# Fitting a helical minibinder to a DUF3598 protein

How does a small helical protein grip a surface where oily groups and charges lie side by side? The target here, a DUF3598 family protein from Oscillatoriophycideae (possibly just one domain of it), presents proline and aromatic rings among acidic and basic side chains. A binder has to cover the rings without leaving nearby charges buried and unpaired.

Target sequence: MSQLNQFKVLPKLVGIWRGNWQALDPQGQEKYKFTSLISHKIVDNQWVQTNEHSYSDGRREIIHFFGKVMGNNQLLLSSPDPPYSEFRMLVYELDLNLIIIQVYHQTSGLALTTETINLVSPTTRIRTLQQFHTSDGKIRGFSLVFEHKISNIN

Starting binder, 85 residues: DDDFDDDGRTFEDLFEIFLNEFDFIFDEDEDPAVLARAIRRMIAIVERFLDNNDNPESNRRARKLLRYLRRQLRRIEELEDEDDD

All structures and binding outcomes here are computed predictions, with no affinity measurements behind them. In each trial, a script changes the best design so far.

The binder meets the target mainly through helices 1 and 3 and the loop following helix 1. They span a patch formed by the target's Pro83, Glu86, Phe87 and His105, and a rim around its Tyr32 and Arg59. Every changed residue belongs to the binder.

## The Arg59 rim and the Pro83 patch

Trial 1 makes Arg75→Phe in helix 3, and predicted binding is stronger. The arginine lay against the target's Arg59 and hydrogen-bonded to the backbone of its Arg60. Phenylalanine gives up that bond but spreads across target Asp57, Gly58 and Arg59, while binder Gln72 gains a hydrogen bond to Arg59. A flat, neutral ring plausibly suits this spot better than another positive charge. Phe75 is carried forward.

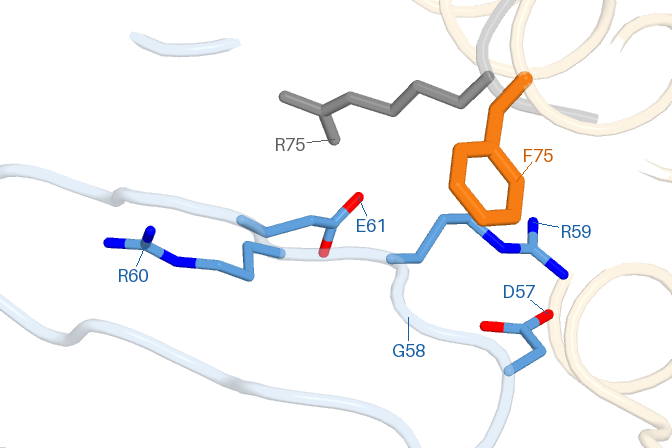
Arg75→Phe beside target Asp57 to Glu61, with the old side chain gray, the new one orange and target residues blue. Throughout, dashed lines are the polar contacts of just the one model drawn; a bond that most other predictions lack is treated as absent in the text.

Trial 2 pairs Glu12→Ala with Phe18→Trp in helix 1, which is predicted to weaken binding greatly. Glutamate rested on the target's His105 and hydrogen-bonded to its Thr107, whereas alanine hardly reaches either. Tryptophan sits on target Pro83 as phenylalanine did. The lost polar contact is a reasonable suspect, though the bulkier ring could also be responsible.

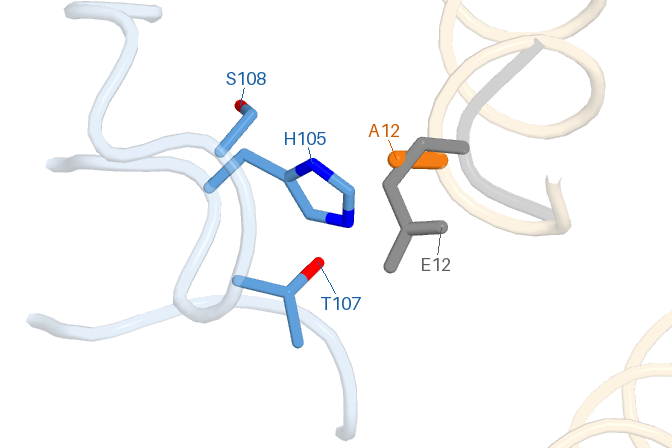
Glu12→Ala near target His105, Thr107 and Ser108.

Trial 3 combines Phe15→Leu, Glu16→Asn and Tyr68→Trp, and is expected to reduce affinity sharply. Phe15 covered the target's Pro83, Glu86, Phe87 and His105; leucine misses Pro83 and Phe87. In helix 3, Trp68 retains a hydrogen bond to target Glu61 but also leaves Pro83, and Asn16 only grazes target Thr134. Aromatic faces fit well against proline, so thinner coverage of Pro83 may be part of the cost.

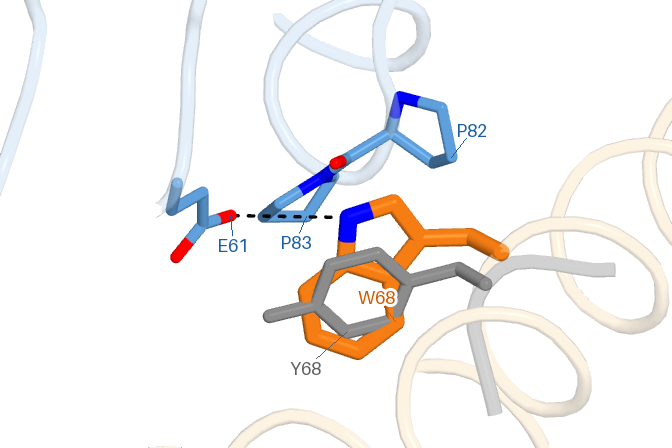
Tyr68→Trp beside target Glu61, Pro82 and Pro83.

With Phe15→Tyr, Arg61→Tyr and Gln72→Asp in trial 4, predicted binding is much weaker. No reliable bound arrangement emerges, so only the old contacts can guide us. Besides altering the ring at 15, the changes remove Arg61's salt bridge to target Glu86 and put an acid where Gln72 hydrogen-bonded to target Arg59 and Glu61.

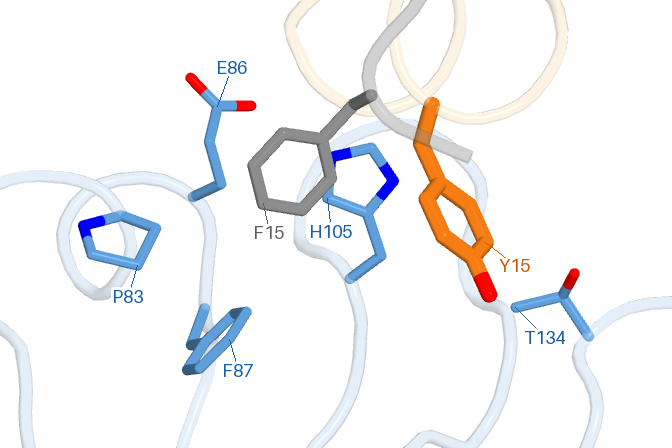
Phe15→Tyr, overlaid on the earlier design's pose, among target Pro83, Glu86, Phe87 and His105.

## Helix 1 beside His105 and Thr107

Trial 5 tries Glu12→Gln alone, leaving predicted binding about the same. The amide trades the hydrogen bond to target Thr107 for bonds to target His105 and Ser108. A negative charge therefore seems dispensable here when another polar group can find partners. The design keeps glutamate.

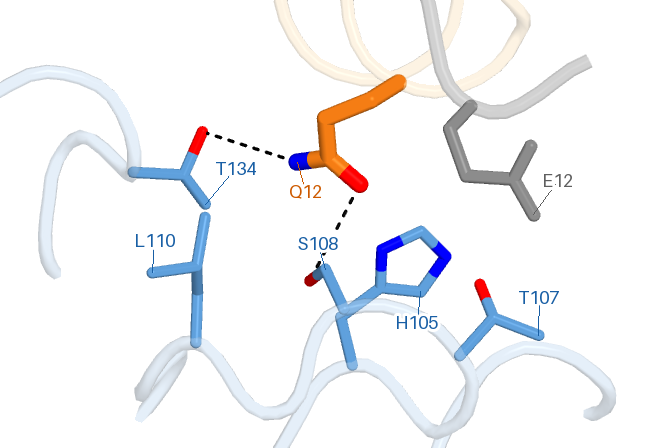
Glu12→Gln near target His105, Thr107 and Ser108.

Trial 6 makes Glu12→Asp and Glu16→Val, together expected to enhance affinity. The shorter acid preserves the contacts with target His105 and Thr107, although it lies near the like charge of target Glu86. Val16 only brushes target Leu110 and Thr134, while binder Leu19 now settles on target Phe87. That added nonpolar contact may help, but neither change can be credited separately. Both stay.

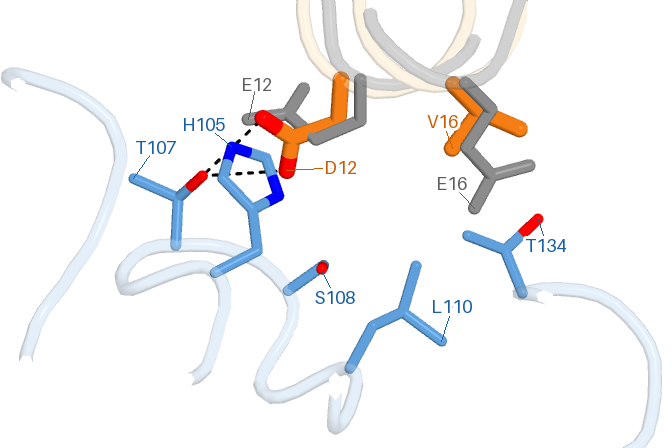
Glu12→Asp and Glu16→Val near target His105, Thr107, Leu110 and Thr134.

## The salt bridges and the loop

Trial 7 brings Phe11→Leu, Asp23→Gly and Phe26→Leu, and is far inferior by the score, with no dependable placement of the binder. Previously, Phe11 leaned on target Glu86, Phe26 lay over target Tyr55, Arg59 and Glu61, and Asp23 formed salt bridges with target Lys31 and Arg140. Glycine cannot make those bridges and tends to loosen helices, but the smaller replacements for the rings may matter too.

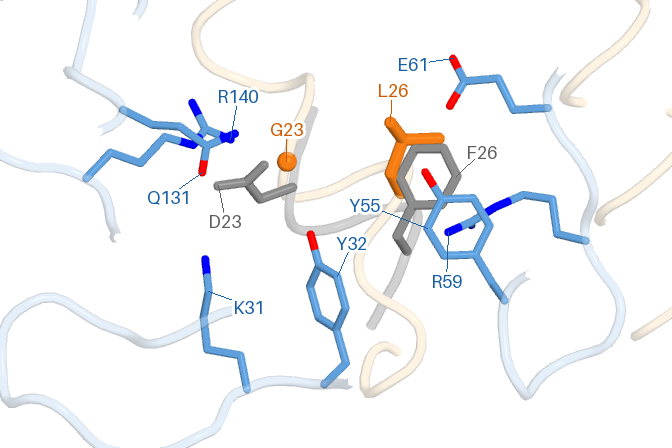
Phe26→Leu and Asp23→Gly near target Lys31, Tyr55, Arg59, Glu61 and Arg140.

In trial 8, Arg61→Lys in helix 3 is predicted to weaken binding severely. Lysine still forms the salt bridge to target Glu86, but loses arginine's hydrogen bond and packing with target Thr107. The inference is that charge alone is insufficient: arginine's broad, flat tip can engage the acid and the hydroxyl together.

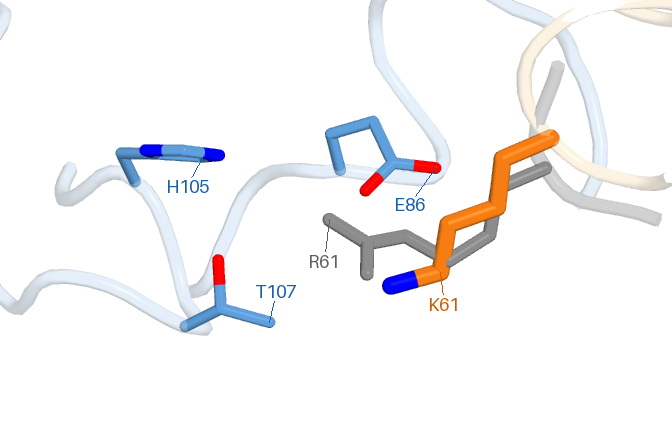
Arg61→Lys beside target Glu86, His105 and Thr107.

Trial 9 makes Leu19→Met and, in the loop, Glu28→Pro, with little difference in predicted binding. Methionine stays on target Phe87 and exchanges target Leu112 for Thr134. Glu28 hydrogen-bonded to target Ser56 but sat near the like-charged target Glu30; proline instead rests against target Tyr32 and Asp57. Gains and losses may cancel, and neither change is kept.

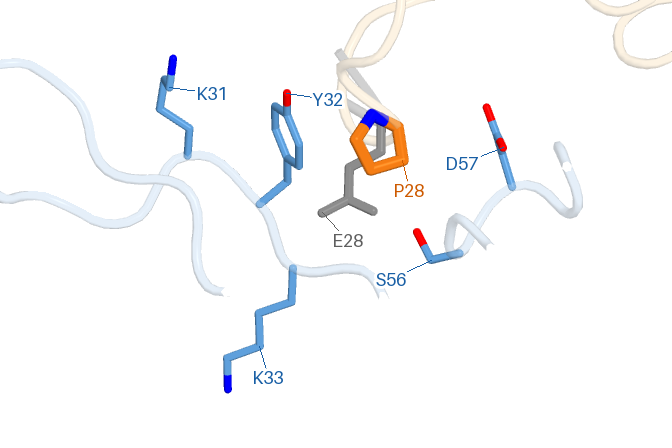
Glu28→Pro near target Tyr32, Ser56 and Asp57.

Phe15→Leu, Leu19→Val and Ile25→Ala make up trial 10, which is expected to reduce affinity greatly. The binder's position is too uncertain to read new contacts. All three side chains shrink, including those at 15 and 19 that covered target Phe87, so lost packing is plausible. Ile25 bonded to target Arg59 through its backbone, which alanine could in principle still do.

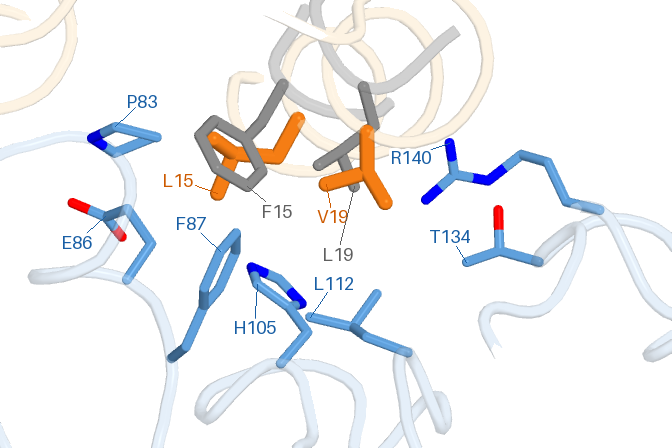
Phe15→Leu and Leu19→Val near target Pro83, Phe87, His105 and Leu112.

Trial 11 joins Glu28→Pro to Arg74→Lys, and predicted binding is essentially unchanged. Proline again swaps the bond to target Ser56 for contact with target Tyr32 and Asp57. Neither residue at 74, in helix 3, touches the target steadily. Proline thus looks tolerated without a clear benefit, and the best design so far stands.

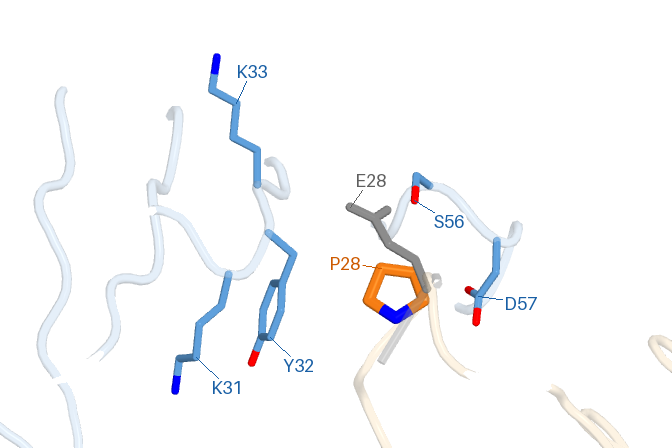
Glu28→Pro beside target Tyr32, Ser56 and Asp57.

## Helices 1 and 3 around Glu86 and Pro82

Trial 12 introduces Asp12→Glu, Arg61→Glu and Leu65→Val. Predicted binding is far weaker, and no convincing complex forms. Glutamate at 12 was accommodated in earlier designs, and Leu65 scarcely touched target Pro82. The likeliest explanation is the charge reversal at 61, which would turn attraction to target Glu86 into repulsion, though this trial does not isolate it.

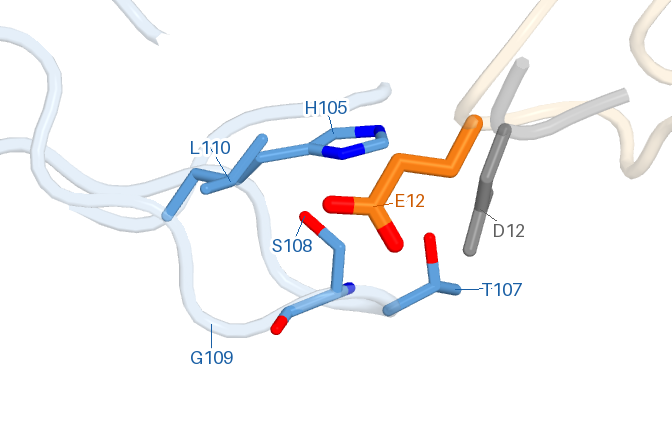
Asp12→Glu, overlaid on the earlier design's pose, near target His105, Thr107 and Ser108.

Trial 13, with Phe15→Tyr, Lys64→Tyr and Leu79→Asn, is predicted to weaken binding substantially. Tyr15 hydrogen-bonds to the backbone of target Pro83 but no longer packs against that residue or Phe87. In helix 3, Tyr64 stays on target Pro82 while losing lysine's bond to the Pro80 backbone, and position 79 remains marginal to target Asp57. A new hydrogen bond may be poor compensation for lost packing.

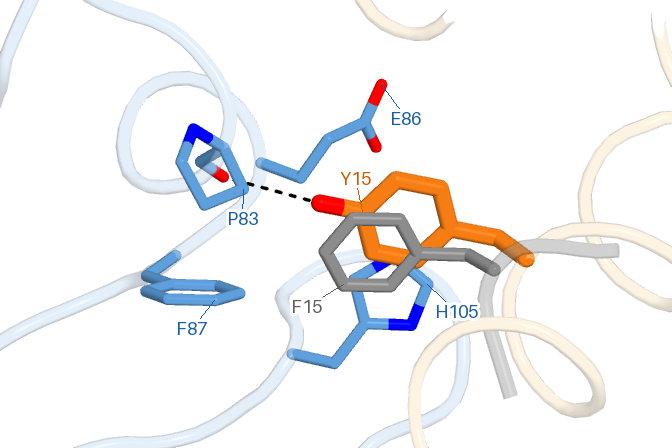
Phe15→Tyr among target Pro83, Glu86, Phe87 and His105.

For trial 14's Asn20→Tyr and Lys64→Gln, predicted binding is weaker. Asn20 only skimmed target Thr134, whereas tyrosine lies against target Ser135. Gln64 keeps contact with target Pro82 but loses the Pro80 backbone bond. The whole binder shifts, and its Asp23 loses the salt bridge to target Lys31, so the cost may be spread across the interface.

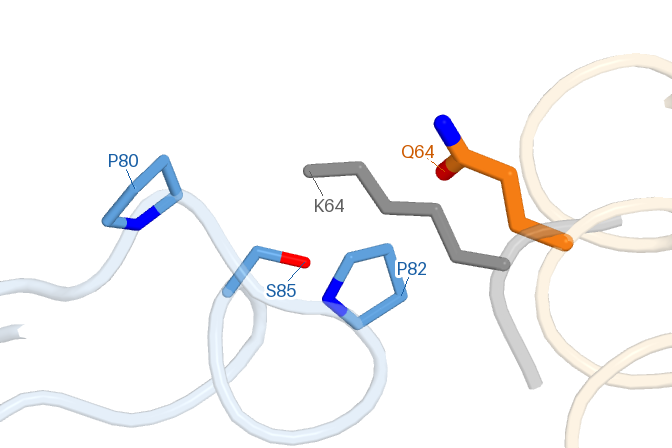
Lys64→Gln beside target Pro80, Pro82 and Ser85.

Trial 15 tests Phe15→Ile alone, which is expected to reduce affinity. Isoleucine touches target Glu86 and His105 but not Pro83 or Phe87, and binder Arg61 stops packing against target Thr107. Greasiness alone seems inadequate. Given the leucine and tyrosine variants, the patch appears to favor a broad ring without a polar tip.

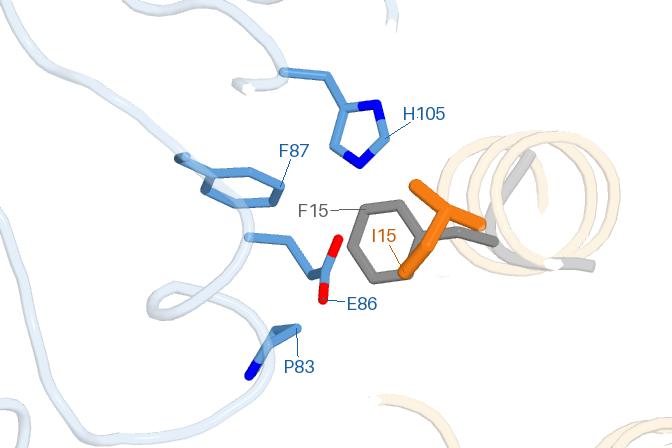
Phe15→Ile among target Pro83, Glu86, Phe87 and His105.

## Helix 1 and its loop near Tyr84

Trial 16 changes consecutive residues, Phe26→Gln, Asp27→Asn and Glu28→Pro, and predicted binding is stronger. Phe26's packing gives way to a hydrogen bond from Gln26 to target Tyr84. Asp27 had no steady partner, but Asn27 lies on target Tyr32, and both 26 and 27 now bond to target Arg59 through their backbones. Pro28 meets target Tyr32, Tyr55 and Asp57.

Binder Phe22 also gains target Tyr84 and Phe87, while Tyr68 and Gln72 let go of target Glu61. Since proline brought no clear gain earlier, the benefit probably involves its new neighbors. All three changes are adopted.

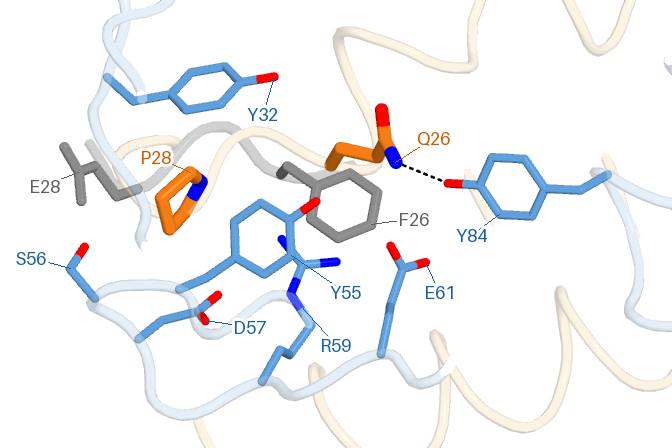
Glu28→Pro and Phe26→Gln near target Tyr32, Tyr55, Asp57, Arg59 and Tyr84.

Trial 17 makes Phe11→Thr, Phe22→His and, in helix 2, Leu35→Ile, and is much inferior by the score. Thr11 loses target Glu86, and Ile35 loses a faint contact with target Arg59. Where Phe22 covered target Pro83, Tyr84 and Phe87, histidine merely grazes Tyr84. Binder Phe15 also slips off target Phe87 and His105, suggesting that the helix 1 rings support one another.

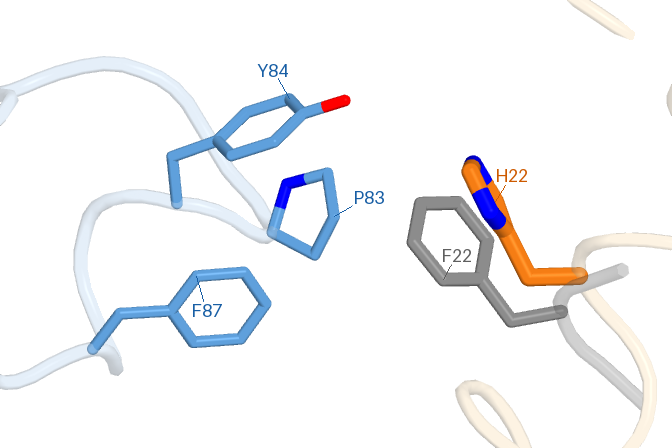
Phe22→His beside target Pro83, Tyr84 and Phe87.

## What this surface asks of a binder

The best design overall comes from trial 16 and carries Glu12→Asp, Glu16→Val, Phe26→Gln, Asp27→Asn, Glu28→Pro and Arg75→Phe. Its predicted binding is far stronger than that of the start, and its interface is modelled with confidence.

Final binder: DDDFDDDGRTFDDLFVIFLNEFDFIQNPDEDPAVLARAIRRMIAIVERFLDNNDNPESNRRARKLLRYLRRQLRFIEELEDEDDD

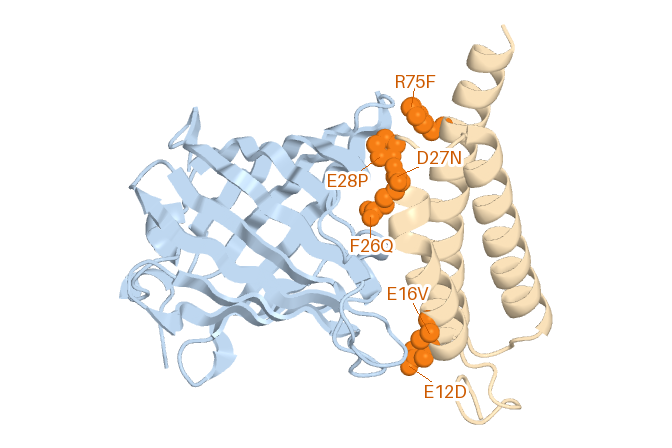
The final complex, with the target pale blue, the binder pale orange and side chains that differ from the start as orange spheres.

The predictions favor an aromatic face on helix 1. Binder Phe15, Phe18 and Phe22 surround the target's Pro83, with Leu19 on its Phe87 and Phe11 against its Glu86. From helix 3, Tyr68 covers target Pro82 and Pro83, and Phe75 lies across the turn from Asp57 to Arg59. Single changes support Phe15 and Phe75; evidence for the rest is less direct.

Around that face, they favor well-matched polar groups: arginine at binder position 61 for target Glu86 and Thr107, a hydrogen-bonding side chain at 12, aspartate at 23 for target Lys31 and Arg140, and lysine at 64 for the target's Pro80 backbone. At the rim, they favor the neutral Gln26, Asn27 and Pro28 as a set, with backbone bonds to target Arg59.

They argue against replacing Phe15, even with a close relative, and against treating lysine as equivalent to Arg61. More tentatively, avoid shrinking the other helix 1 rings that cover the patch, removing the acid at 23, or placing an acid at 61 opposite the target's Glu86.